Nanobody substitutions against a Brevibacillus SLH domain-containing protein

A glutamine projects from a helix in the middle of this site, within reach of all three of the nanobody's binding loops. It belongs to an SLH domain-containing protein from Brevibacillus, possibly represented here by a single domain. All structures and outcomes below are model predictions, with no experiment behind them.

Target sequence: MGKYGDTALMTMKLVESQEASSPLEAWERASIHMFGAGTASQKKGCPKSAFFGLCEEGFVRGIEPGSYTTSVDNKAYALQAVEWLKKNPSLSPKPTQLWKALHIPKSHNNQMDVVLSLWNHGYIDR

Starting nanobody: EVQLVESGGGLVQAGGSLRLSCVASGILTDSNVMAWYRQPPGNERDWVATIIRRITRYADSVKGRFTVSRDNAKNTLYLQMNSLEPEDTATYYCWDQTNDIWGQGTLVTVSS

Here is the predicted structure of the unmutated complex.
């Protein structure tokens, strides 16, 4: 599932263990662990915004709904993906296959790695 | 079987307005992901707008001129098209991601 999927899972572990004081701090620490502080990969907005877009709508178990991101587009992509997965619960797509199924006219940028990691590990309610 | 039927297309002068409808044979809820696409003559199908829950997204070429909306009580998706340009000439298709179905399309022709 890639390092962005692993970042999402580590974020959840930091929240669950209360090692981070907020979901935003948890993502910051997880992404620094995965990519090194200040790198382009650590700062990448698309996967982060997909993660927090789901959090805003209450889709991520253990994180309260709220205001976490200003990205409308990446939030929409993540929500579209979750609705697709709920309709196709027996399928196990790879990130690029899921992105293609959504008919989004942009290149994939690790948003689905995040969504699928959360989905496959039971962090998103069916 | 769920079906989508578009209507409201036609011939309109540049600067004019049209409202397209897409009626679903099944029940629509806020969890349905619905979209409009268009296919200009001789070209590939292009994305126009998407609605999911309360979120709407638009292609740059239509932003500020087109508005997507839905009325779940009528199982209908709408596309309000204002300030139409000849470049908007296309067959417009409704897509329901939830059921992975497409309508048959409605032709919009914008004359100068």
């Amino acid at each position: 599932m890639g390092k962005y999927g692993d970042t999402a899972l580590m974020t959840m572990k930091l929240v669950e263990s209360q090692e981070a004081s907020s979901p935003l701090e948890a993502w910051e620490r997880a992404s620094i662990h995965m990519f090194g502080a200040g790198t382009a990969s650590q700062k990448k907005g698309c996967p982060k915004s997909a993660f927090f877009g789901l959090c805003e709508e209450g889709f991520v178990r253990g994180i309260e709904p709220g205001s976490y991101t200003t990205s409308v587009d990446n939030k929409a992509y993540a929500l579209q993906a979750v609705e697709w997965l709920k309709k196709n619960p027996s399928l196990s797509p790879k990130p690029t296959q899921l992105w293609k199924a959504l008919h989004i006219p942009k290149s994939h940028n690790n948003q689905m790695d995040v969504v699928l990691s959360l989905w496959n590990h039971g962090y998103i309610d069916r | 079987e769920v079906q989508l039927v578009e209507s409201g297309g036609g011939l309109v002068q540049a600067g004019g307005s049209l409202r397209l409808s897409c009626v679903a044979s099944g029940i629509l809820t806020d969890s349905n992901v619905m979209a409009w696409y268009r296919q200009p003559p001789g070209n590939e199908r292009d994305w126009v707008a998407t609605i999911i829950r309360r979120i709407t997204r638009y292609a740059d070429s239509v932003k500020g001129r087109f508005t997507v909306s839905r009325d779940n009580a009528k199982n209908t998706l709408y596309l309000q098209m204002n300030s139409l340009e000849p470049e908007d000439t296309a067959t417009y298709y409704c897509w329901d991601q939830t059921n992975d179905i497409w309508g048959q399309g409605t032709l919009v022709t914008v004359s100068s």

Numbering runs sequentially along each chain, not by an antibody scheme. The glutamine is target Gln80, touched by nanobody Val33 in CDR1, Ile52 in CDR2 and Gln97 in CDR3. Each candidate carries substitutions in the template, the best nanobody so far, and is compared with it.

The first candidate changes isoleucine 52 to valine and arginine 57 to leucine. Ile52 rests on target Leu79 and Gln80, while Arg57 lies across target Ala76, salt-bridging Asp73 and hydrogen-bonding to Tyr77. The pair is computed to be favorable and becomes the template. Val52 adds target Ala76 to its contacts, and Leu57 keeps the packing without the polar bonds. Nanobody Arg53 reaches target Leu79, and Arg54 no longer sits near the like charge of target Lys75. Compact hydrophobic groups may suit this helix, though neither substitution is isolated.

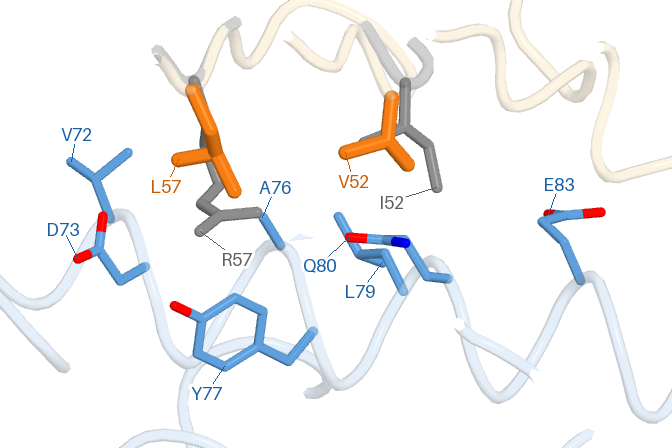
Arginine 57 to leucine and isoleucine 52 to valine near Asp73, Ala76 and Leu79, with old side chains gray, new ones orange and target residues blue. In every panel, a dashed line is a polar contact in that particular model; the description keeps to bonds found in a majority of the models.

Next come valine 52 to tryptophan, against target Ala76, Leu79 and Gln80, and threonine 98 to proline, against target Lys87. The result is computed to be strongly unfavorable. No reliable binding arrangement emerges; the indole may crowd the helix, or proline may distort CDR3.

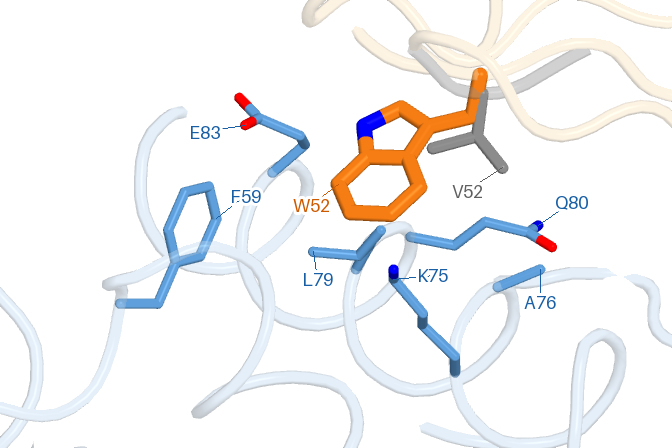
Valine 52 to tryptophan, laid onto the template's pose near target Ala76, Leu79 and Gln80.

Serine 31 to asparagine accompanies valine 33 to serine. Ser31 grazes target Glu83, and Val33 lies against Gln80 and Glu83. This candidate is computed to be unfavorable. Asn31 meets Glu83 and Ser33 hydrogen-bonds to Gln80, but nanobody Gln97 loses its bond to the Gln80 backbone, perhaps a poor exchange.

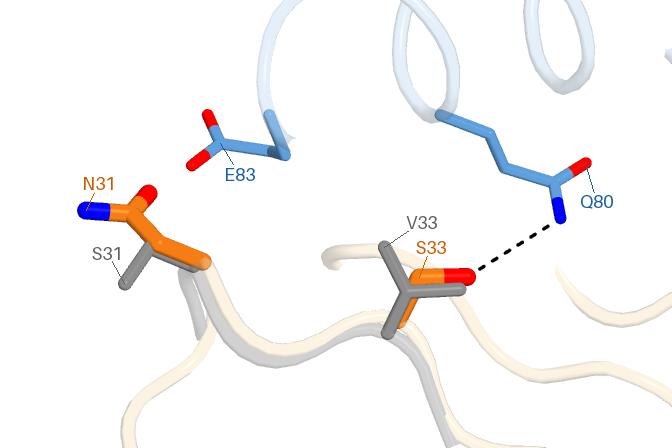
Valine 33 to serine and serine 31 to asparagine beside target Gln80 and Glu83.

Valine 33 to serine returns with leucine 57 to glutamine, replacing a side chain that covers target Asp73, Ala76 and Tyr77. The combination is computed to be unfavorable. Ser33 only brushes Gln80, and nanobody Gln97 switches its backbone partner from Gln80 to target Leu102. Gln57 bonds to Gln80 but keeps only Ala76 of the old patch, and that lost coverage may matter.

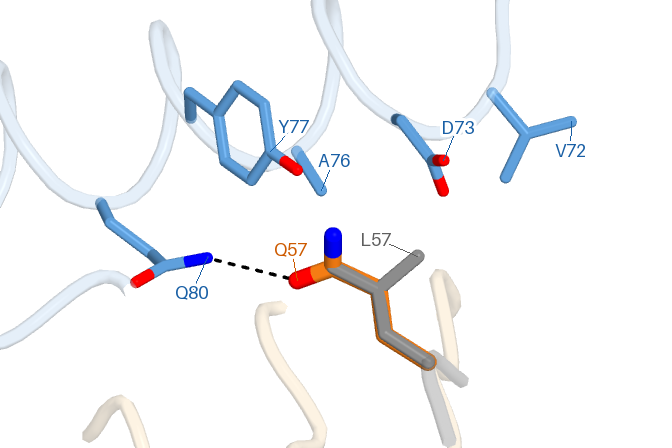
Leucine 57 to glutamine among target Asp73, Ala76, Tyr77 and Gln80.

Threonine 29 to serine alters a residue with no lasting target contact, while valine 52 to isoleucine restores the original side chain over target Leu79 and Gln80. Together they are computed to be strongly unfavorable. Ile52 trades Ala76 for Glu83 and the nanobody shifts, losing framework contacts with target His103 and Pro105 and the salt bridge from Arg53 to target Glu57. The extra carbon may fit poorly, although the starting design accommodates it and Ser29 could contribute.

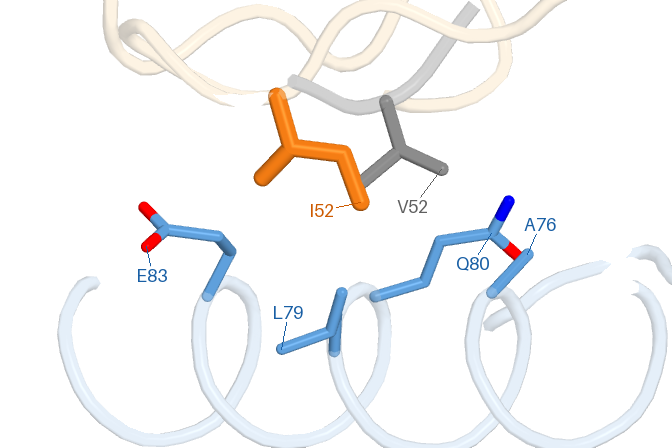
Valine 52 to isoleucine near target Ala76, Leu79, Gln80 and Glu83.

Another candidate joins valine 33 to serine with threonine 50 to glutamine, where Thr50 makes only glancing contact with target Gln80. It is computed to be unfavorable. Gln50 hydrogen-bonds to Gln80, but Ser33 hardly reaches it and nanobody Leu57 leaves target Tyr77. An exposed hydrogen bond competes with water and may repay little.

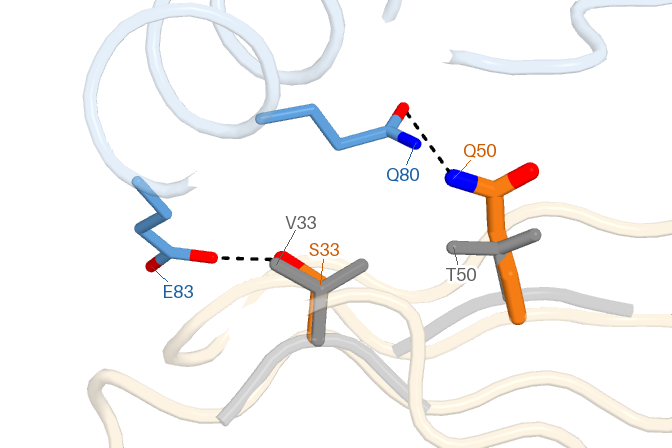
Valine 33 to serine and threonine 50 to glutamine beside target Gln80 and Glu83.

Valine 33 to isoleucine and valine 52 to phenylalanine enlarge two side chains that rest on target Gln80. The effect is computed to be strongly unfavorable. The model finds no dependable placement, possibly because the added bulk crowds the helix.

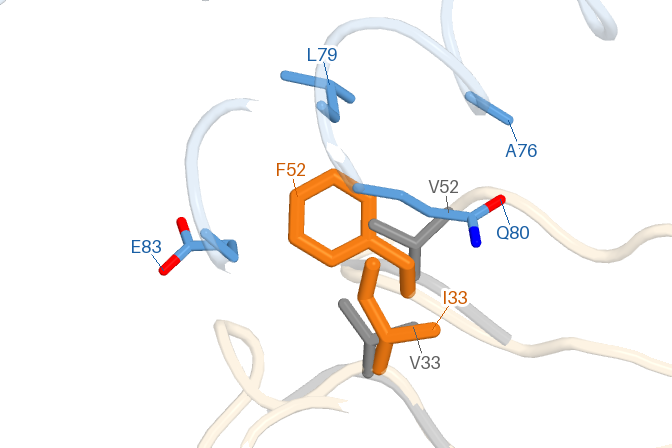
Valine 52 to phenylalanine and valine 33 to isoleucine, laid onto the template's pose around target Leu79, Gln80 and Glu83.

Threonine 98 to glutamine is tried alone, at the contact with target Lys87. It is computed to be strongly favorable and is carried forward. Gln98 touches the same lysine, so the contacts do not explain the gain; a longer, unbranched side chain may lie more easily along it.

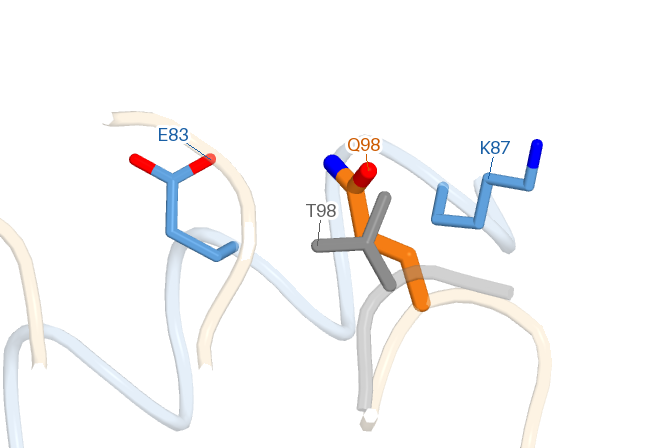
Threonine 98 to glutamine near target Glu83 and Lys87.

Leucine 57 to isoleucine is paired with glutamine 98 to tyrosine. In this template Leu57 covers target Val72, Asp73 and Ala76, and Gln98 meets Lys87. Computed to be favorable, the candidate becomes the template. Ile57 extends the patch to Tyr77, while Tyr98 lies against Lys87 and adds a backbone hydrogen bond with it. Either could account for the gain.

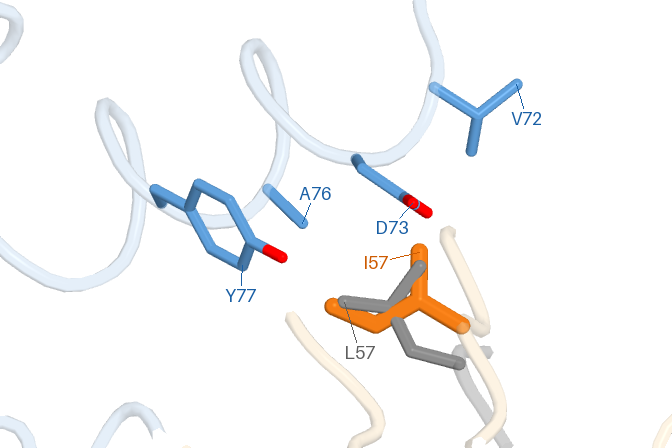
Leucine 57 to isoleucine over target Val72, Asp73, Ala76 and Tyr77.

Isoleucine 55 to leucine reshapes a side chain lying against target Glu57 and Lys75. The substitution is computed to be about neutral, and Ile55 stays. Leu55 keeps Lys75 and exchanges Glu57 for Val72 and Ala76, apparently an even trade.

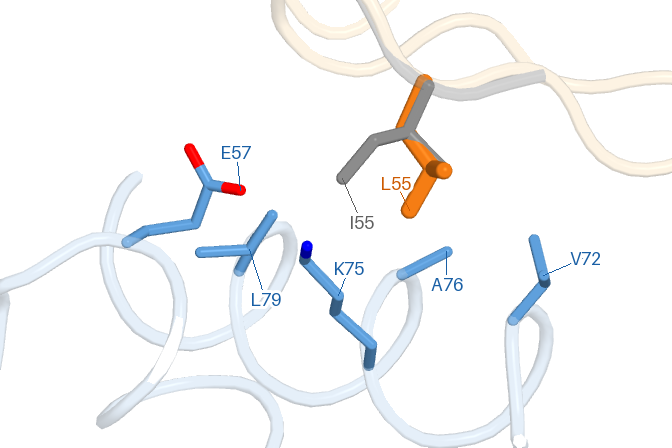
Isoleucine 55 to leucine among target Glu57, Val72, Lys75 and Ala76.

Valine 33 to tyrosine and isoleucine 55 to tyrosine put rings where aliphatic groups meet target Gln80 and Glu83, and Glu57 and Lys75, respectively. This is computed to be strongly unfavorable. Yet both rings reach target Leu79, and Tyr55 hydrogen-bonds to Glu57 and Lys75. The richer contacts leave the loss unexplained, though strain is possible.

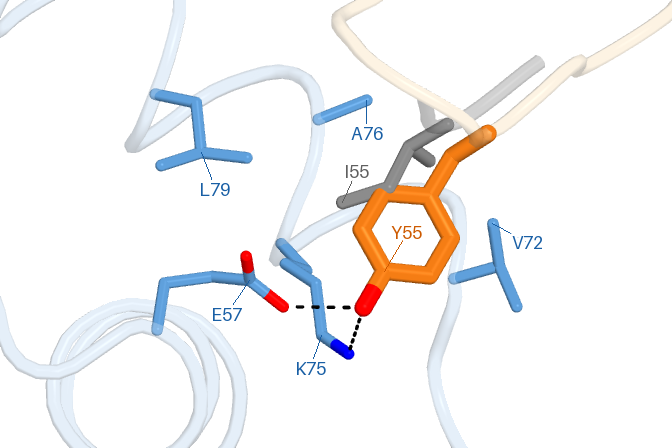
Isoleucine 55 to tyrosine near target Glu57, Lys75 and Leu79.

Valine 52 to threonine, over target Ala76, Leu79 and Gln80, comes with threonine 56 to lysine, at a faint contact with target Val72. The outcome is computed to be strongly unfavorable. No credible pose results. Threonine resembles valine in shape, so burying its hydroxyl may be costly, but the added charge could also be responsible.

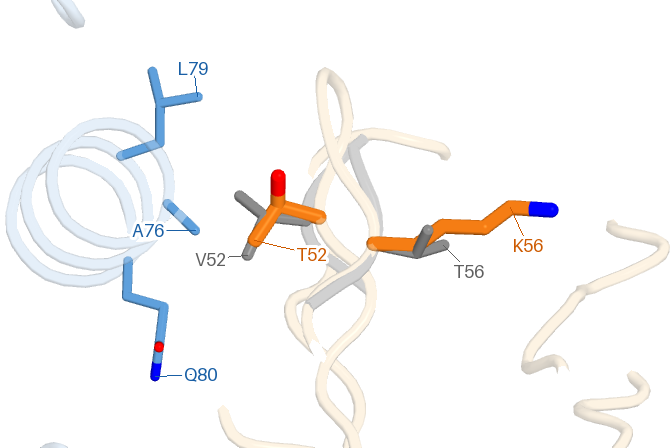
Valine 52 to threonine and threonine 56 to lysine, laid onto the template's pose near target Ala76, Leu79 and Gln80.

Aspartate 30 to phenylalanine replaces a residue that skims target Glu83, and isoleucine 57 to phenylalanine alters the cover over target Val72, Asp73, Ala76 and Tyr77. The pair is computed to be strongly unfavorable. Phe30 finds no stable partner, and Phe57 moves toward Lys75 and Leu79. The nanobody shifts away from target Phe59, His103 and Pro105, suggesting that a ring at 57 fits the original pose poorly.

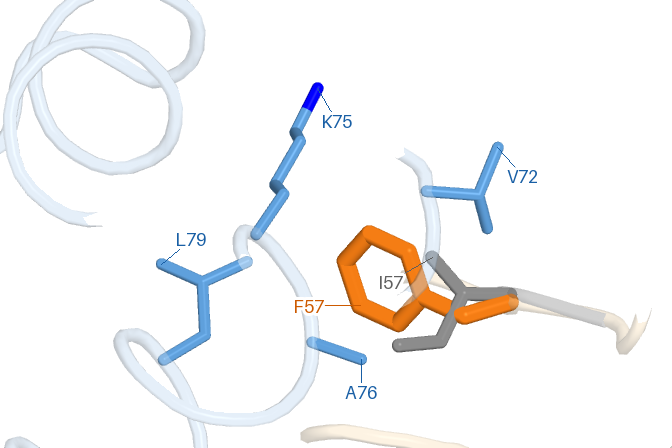
Isoleucine 57 to phenylalanine near target Lys75, Ala76 and Leu79, with the template laid onto the candidate's pose.

Valine 33 to asparagine, against target Gln80 and Glu83, is combined with arginine 54 to tyrosine, at a salt bridge to target Glu57. These substitutions are computed to be strongly unfavorable. Asn33 keeps valine's partners, Tyr54 hydrogen-bonds to Glu57 and Lys75, and nanobody Arg53 takes up a salt bridge to Glu57. Losing the charge at 54 or adding polarity at 33 may cost more than these contacts return.

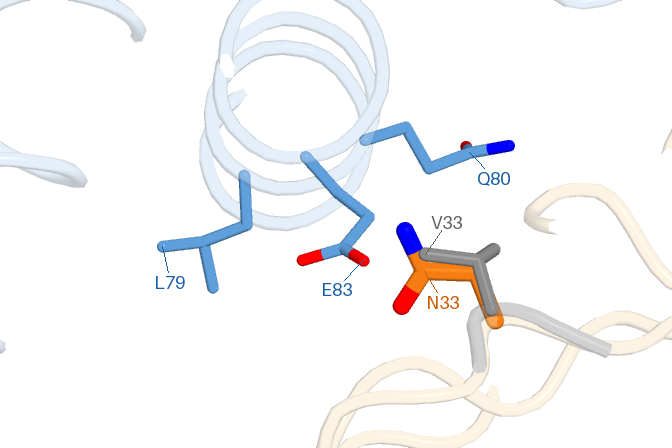
Valine 33 to asparagine near target Leu79, Gln80 and Glu83.

Tyrosine 98 to histidine changes the ring lying on target Lys87. Its effect is computed to be negligible, and Tyr98 is retained. His98 keeps the packing without the backbone hydrogen bond, which therefore seems dispensable.

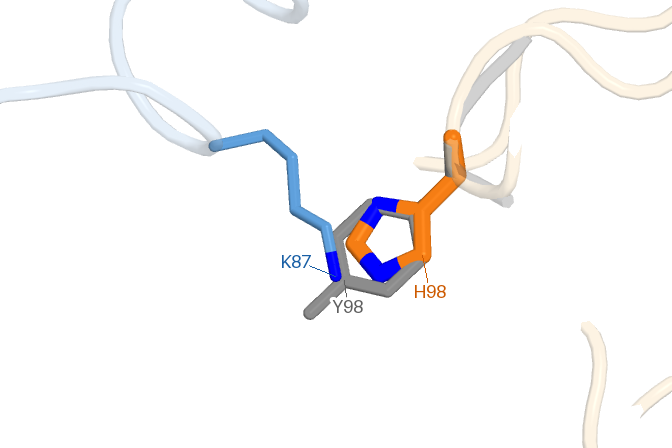
Tyrosine 98 to histidine beside target Lys87.

Aspartate 30 to tyrosine, at the fringe of target Glu83, accompanies isoleucine 55 to phenylalanine, against target Glu57 and Lys75. The candidate is computed to be strongly unfavorable. Tyr30 makes no persistent contact, Phe55 adds target Leu79, and nanobody Asn32 bonds to Glu83. The contacts show no clear cause; bulk at 55 and loss of the aspartate are both plausible.

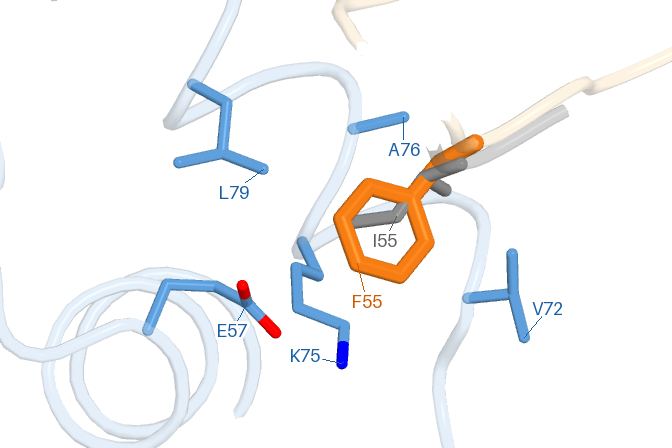
Isoleucine 55 to phenylalanine near target Glu57, Lys75 and Leu79.

Serine 31 to valine, at the light contact with target Glu83, joins valine 33 to alanine, against Gln80 and Glu83. The change is computed to be roughly neutral, leaving the template in place. Val31 and Ala33 scarcely reach the target. Lost packing at 33 thus seems insufficient to explain the serine candidates, where polarity or the accompanying substitutions may matter more.

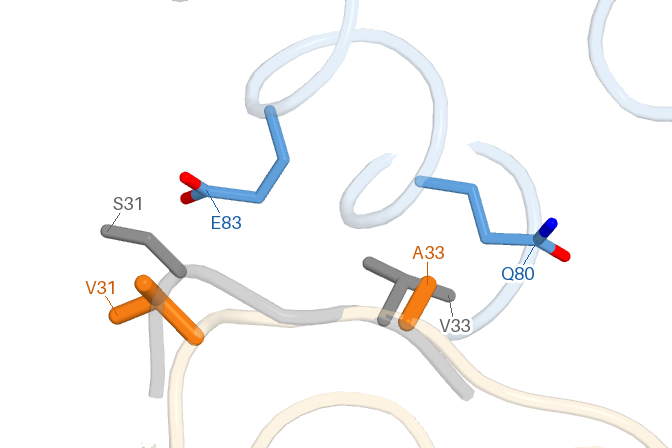
Valine 33 to alanine and serine 31 to valine beside target Gln80 and Glu83.

The best design overall carries isoleucine 52 to valine, arginine 57 to isoleucine and threonine 98 to tyrosine. It is computed to be strongly favorable relative to the start, with a confidently predicted interface.

Final nanobody: EVQLVESGGGLVQAGGSLRLSCVASGILTDSNVMAWYRQPPGNERDWVATIVRRITIYADSVKGRFTVSRDNAKNTLYLQMNSLEPEDTATYYCWDQYNDIWGQGTLVTVSS

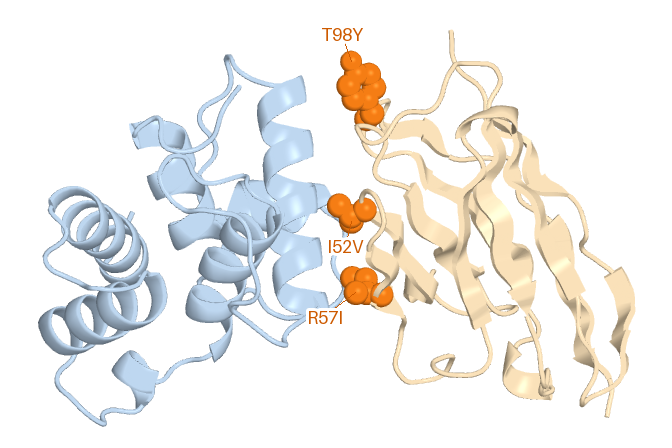
The final complex, with the target pale blue, the nanobody pale orange and side chains that differ from the start as orange spheres.

The predictions favor compact, nonpolar side chains along the target helix: valine at nanobody position 52 over target Ala76, Leu79 and Gln80, isoleucine or leucine at 55 and 57, and valine or perhaps alanine at 33. Facing target Lys87, position 98 does much better with glutamine than threonine, and tyrosine and histidine also serve. The favored pose keeps nanobody Arg54 paired with target Glu57, Arg53 on Phe59, Gln97 bonded to Gln80, and Tyr37, Trp47 and Trp95 against the target loop around His103 and Pro105.

The predictions disfavor aromatic rings at 30, 33, 52, 55 and 57, polar replacements at 33 and 52, and trading packing for extra hydrogen bonds to Gln80. These cautions all come from paired substitutions, so the blame on any single position remains an inference.